Substitutions in a minibinder against a Streptomyces STAS domain-containing protein

Target, a STAS domain-containing protein from Streptomyces: MLISHVFEDRVLHVTLLRDLDVAGRAAAALHIETLLSAHCPRHVRIQLPTTDPSPASLSVLARARRLCEGLGVPLSVVGPVRIGPRARPAAA

Starting binder: SEEEREELKRNIIEVIELRLLSAAKNYGLEEKYPKVYEKNKELVKIIKKGDLEKFLKVIKELIKEIEKNYPELAEAAANLKSIHKVVARFLAQ

All structures and effects on binding described here are inferred by computation, not observed in experiments.

Design 1. Owing to N26E, the complex is predicted to weaken greatly. In the starting binder, N26 of helix 1 rests against target A91. The glutamate instead forms a salt bridge with target R88, and binder R19 stops packing against target A92. The new charge pair apparently does not make up for the lost packing, and the starting binder remains the parent.

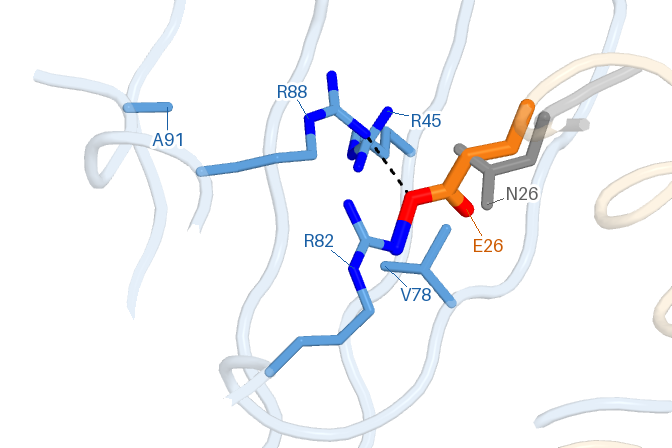
N26E, with the old side chain in gray, the new one in orange and target residues, including R88 and A91, in blue. Here and below, any dashes link polar atoms that lie close in one sampled model; some don't hold up in repeat predictions, and the text doesn't count them.

Design 2. What R19Y+E75Q+R89K does is reduce predicted binding. Tyrosine 19 lies against target V77 and A92 but lacks the arginine's hydrogen bond to the A92 backbone. On helix 4, neutral Q75 gives up the salt bridges to target R82 and R88, while K89 preserves the one to target D52. Binder S82 also loses its hydrogen bond to target T51. The lost polar contacts may explain the decline, though no single substitution can be blamed.

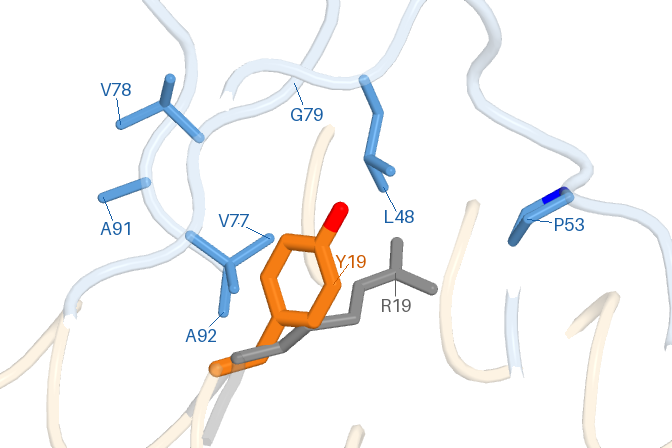
R19Y, with target residues including V77 and A92.

Design 3. R89L pushes predicted binding sharply downward. R89, on binder helix 4, forms a salt bridge with D52 in a target loop, and with leucine there the binder cannot be placed reliably on the target. An uncharged side chain offers the carboxylate no partner, which suggests that this pairing helps anchor the helix.

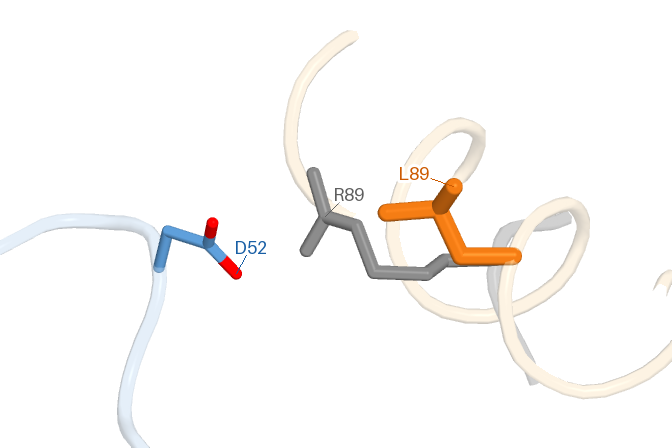
R89L laid onto the parent's pose, with target D52.

Design 4. Here I12L+Y27F+V86L is examined. Modelled binding to the target is enhanced. On helix 4, V86 only grazes target T51 and D52, whereas the longer leucine packs against target P53. On helix 1, residue 12 still just reaches target L58 and residue 27 still meets target A91. Binder E75 loses its salt bridge to target R82. Nonpolar contact with the proline ring is a plausible source of the gain, but V86L is not tested alone. This design becomes the parent.

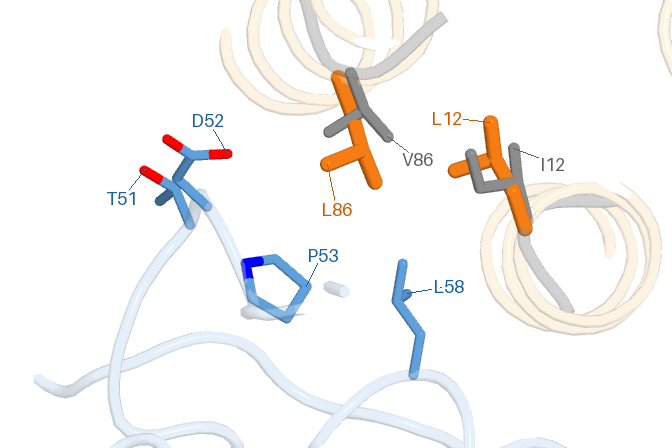
V86L and I12L, with target T51, D52, P53 and L58.

Design 5. Predicted binding by the L18Y+K25S+E75L variant falls far behind that of the parent, and no dependable binding mode emerges. In the parent, L18 sits against target R65, L75 and V77, and K25 has no stable partner. Binder E75 pairs with target R88 and hydrogen-bonds to the backbone of target A91. Crowding by the tyrosine ring or loss of the glutamate's polar contacts could each contribute.

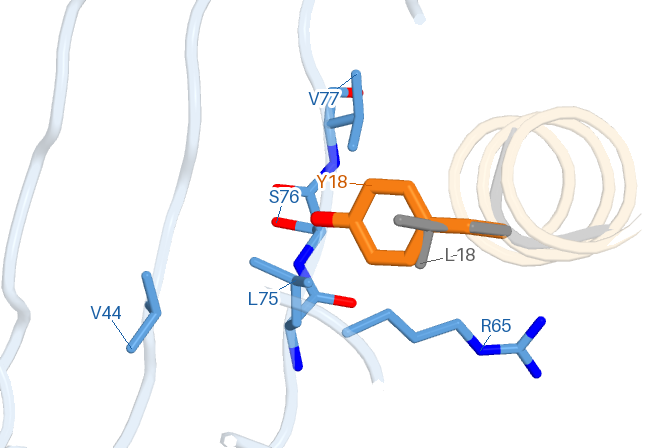
L18Y superposed on the parent's pose, with target residues including R65, L75 and V77.

Design 6. With L12Y, the complex is expected to weaken substantially. The leucine on helix 1 makes only marginal contact with target L58, and the tyrosine packs against it more fully. However, binder N11 loses contact with target S59, and binder R10 comes close to the like-charged target R66. The larger ring may gain its contact at the expense of how the rest of the helix sits.

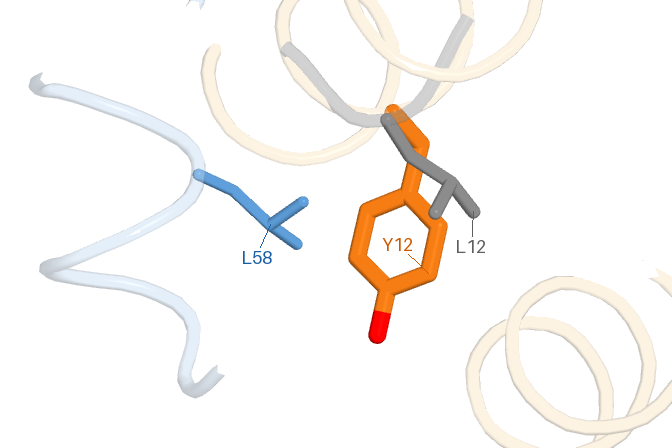
L12Y, with target L58.

Design 7. The effect of L12Y+E14D+F27V is a large reduction in predicted binding, with the binder's position left uncertain. The parent's E14 touches target A62, makes a backbone hydrogen bond with target R65 and pairs with target R66, while F27 meets target A91. Aspartate keeps the charge with less reach, and valine removes the ring. Because L12Y is already unfavorable alone, the cost of these two cannot be judged.

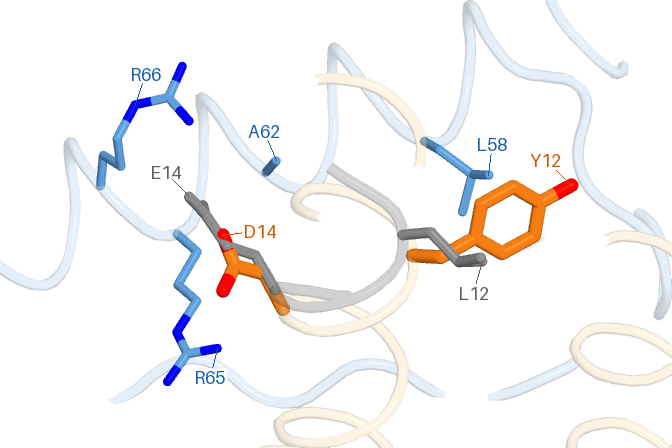
E14D and L12Y, with target L58, A62, R65 and R66.

Design 8. L18W drives computed binding steeply downward, leaving no well-defined arrangement of the two chains. The binder's leucine fits where R65 of the target helix meets L75 and V77 of the target strand. The rigid indole is probably too large for this site, a reading consistent with the tyrosine in design 5.

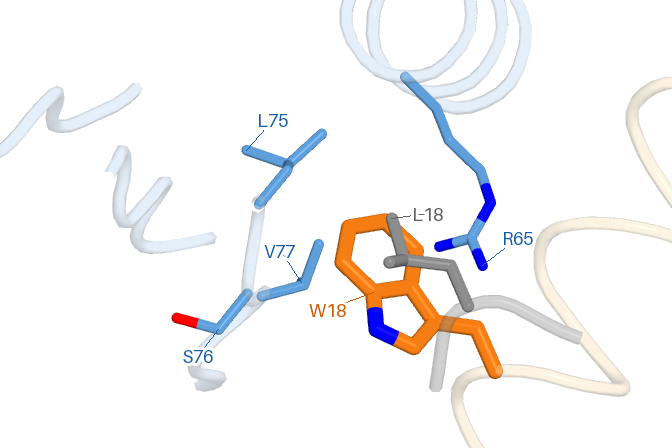
L18W, with target R65, L75, S76 and V77.

Design 9. Here R89P is examined. Predicted binding is greatly diminished, and the model gives no trustworthy complex. Proline removes the salt bridge to target D52 and may also distort binder helix 4. Since leucine, which suits helices well, also fares badly here, loss of the charge pair is the simpler shared explanation.

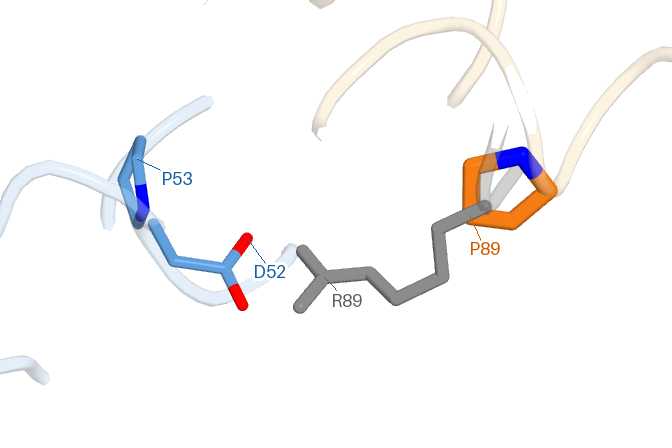
R89P laid onto the parent's pose, with target D52 and P53.

Design 10. Modelled binding by the L8Y+K25R+N26L variant trails that of the parent. Y8 adds target L58 to the leucine's contact with target P55, and R25, unlike the lysine, hydrogen-bonds to target S76 and the backbone of target L75. Residue 26 trades glancing contacts with target V77 and A92 for equally light ones with target R45 and I83. Elsewhere, packing is gained at target T51, L58 and V77 and lost at S59, A91 and A92. These mixed changes do not clearly explain the decline.

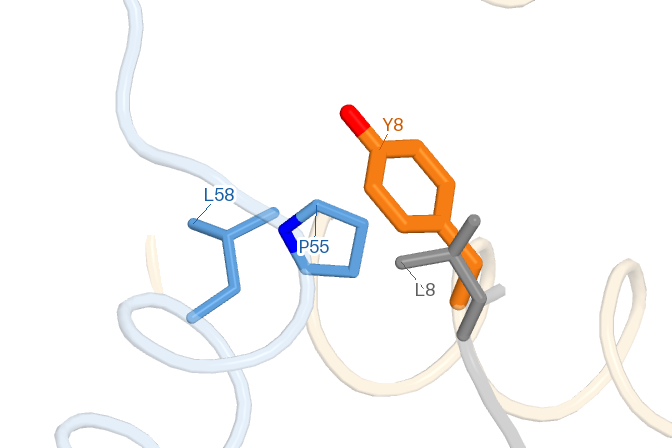
L8Y, with target P55 and L58.

Design 11. With L8D, the complex is predicted to stay about as stable as before. The short aspartate only skims target P55, where the leucine packs. Binder F27 and E75 lose contacts with target A91, while binder S82 gains packing against target T51. Close nonpolar contact at position 8 thus seems dispensable, but the substitution is not carried forward.

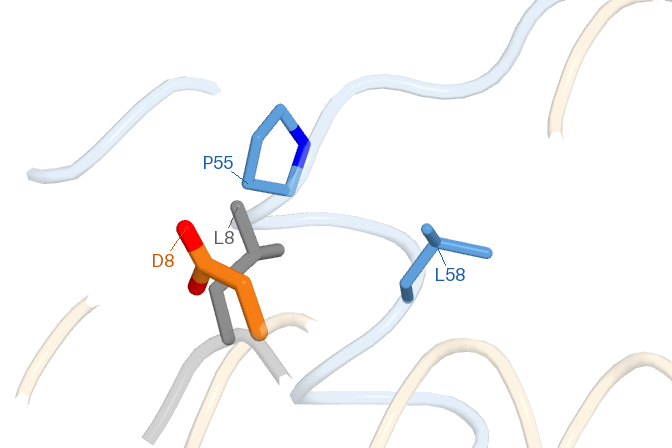
L8D, with target P55 and L58.

Design 12. What L8R does is cut predicted binding severely. The parent's L8 rests on target P55, whereas the variant has no reliable placement from which to read contacts. As aspartate is tolerated, loss of the leucine is unlikely to be the cause. The arginine's length or positive charge may be responsible.

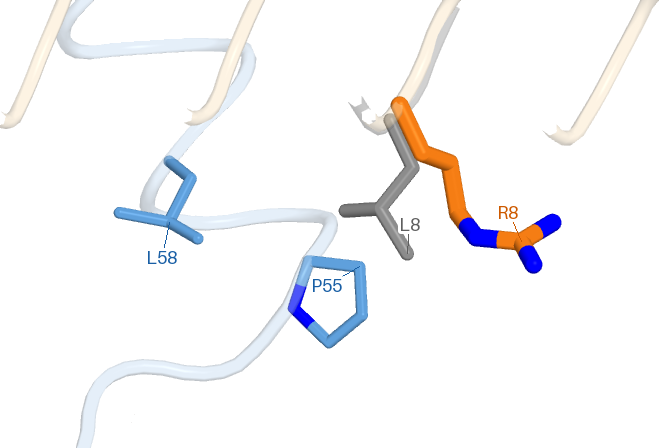
L8R, with target P55 and L58.

Design 13. F27Y moves predicted binding upward. The phenylalanine on helix 1 lies against target A91, but the restored tyrosine has no persistent target contact. Binder E75 also loses its salt bridge to target R88, and binder R10 approaches target R66, so the contacts do not account for the gain. This design becomes the parent. It differs from the start only by I12L+V86L, which points to that pair as the source of the improvement in design 4.

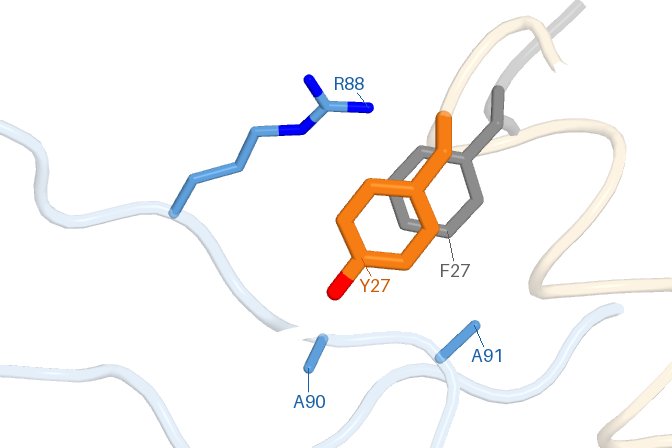
F27Y, with target R88, A90 and A91.

Design 14. Owing to N26V, the modelled complex weakens markedly. The asparagine packs against target A91, which the valine hardly reaches. Binder R19 gains contact with target V77 and binder R10 moves away from target R66, yet neither change compensates. Together with N26E, this suggests that the site prefers a small, neutral, polar side chain to a charged or branched nonpolar one.

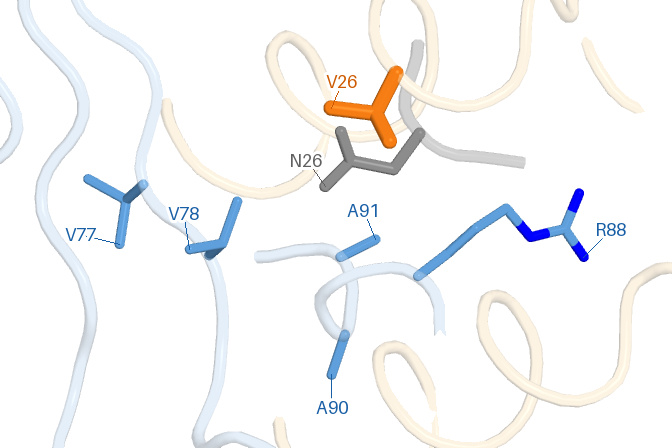
N26V, with target residues including V77 and A91.

Design 15. Predicted binding by the V15I variant lags far behind that of the parent, with no settled position for the binder. V15, on helix 1, nestles among L58, L61 and A62 of the target helix. Isoleucine is similarly nonpolar and branched but has one more carbon, so the two helices probably meet too closely here to admit extra volume.

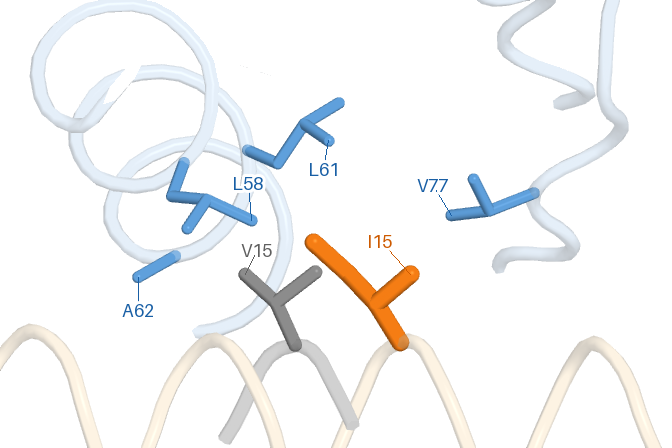
V15I, with target L58, L61, A62 and V77.

Design 16. With A23V+N26R+S82G, the complex is predicted to become much weaker, and its geometry is uncertain. In the parent, A23 brushes target A91 and N26 packs against it, while S82 on helix 4 touches target T51 and hydrogen-bonds to its backbone. The variant adds bulk at both helix 1 positions, adds a positive charge and removes the serine hydroxyl. This design alone cannot separate those effects.

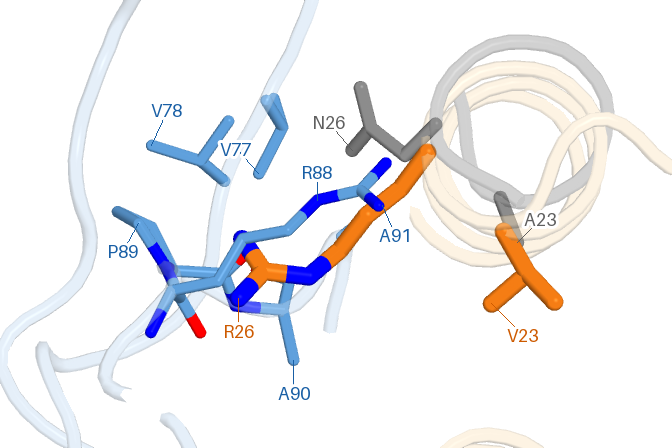
N26R and A23V superposed on the parent's pose, with target residues including V77, R88 and A91.

Design 17. What S82G does on its own is boost predicted binding greatly. Glycine gives up the serine's packing and hydrogen bond at target T51 and only lightly touches target T51 and D52, while binder R19 gains packing against target L48 and V77. Removing the side chain may let the target loop and the binder's arginine settle more favorably. The decline in design 16 therefore probably involves A23V, N26R or both. S82G is carried forward.

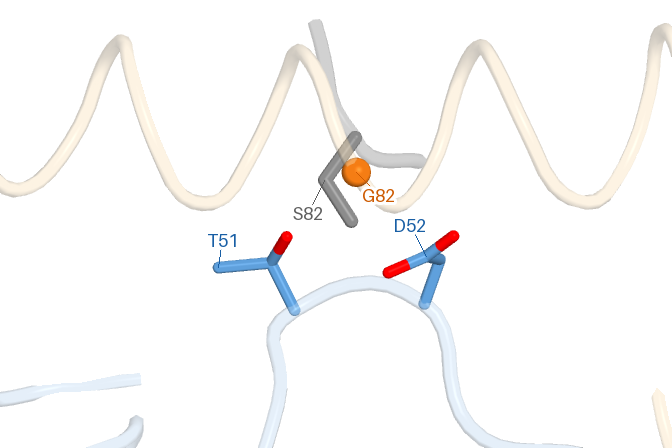
S82G, with target T51 and D52.

The best design overall is design 17, which carries I12L+S82G+V86L and is predicted to bind far better than the start, with a confidently modelled interface.

Final binder: SEEEREELKRNLIEVIELRLLSAAKNYGLEEKYPKVYEKNKELVKIIKKGDLEKFLKVIKELIKEIEKNYPELAEAAANLKGIHKLVARFLAQ

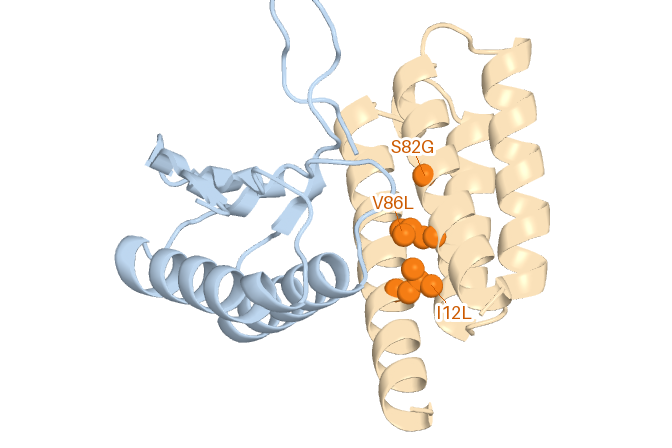
The final complex, with the target in pale blue, the binder in pale orange and the side chains that differ from the start as orange spheres.

The predictions favor a binder whose helix 1 presents closely sized nonpolar side chains: valine at 15 against target L58, L61 and A62, and leucine at 18 against target R65, L75 and V77. Polar residues surround this core. Binder E14 and E17 pair with target R66 and R65, respectively, N11 lies along the target helix, and S22 and N26 hydrogen-bond to the backbone of target V77. Binder R19 packs against target L48 and V77 and bonds to the backbone of target T51. Of these polar positions, only 26 is varied alone, and asparagine is preferred there.

On helix 4, the predictions favor glycine at 82 beside target T51 and a positive side chain at 89 for target D52. Leucine at 86, against target D52 and P53, is favored in combination with leucine at 12. The changes predicted to be best avoided are added bulk at binder positions 12, 15 and 18, arginine at 8, glutamate or valine at 26, phenylalanine in place of tyrosine at 27, and loss of the charge at 89. Across this series, the fit of a side chain appears to matter more than the addition of contacts.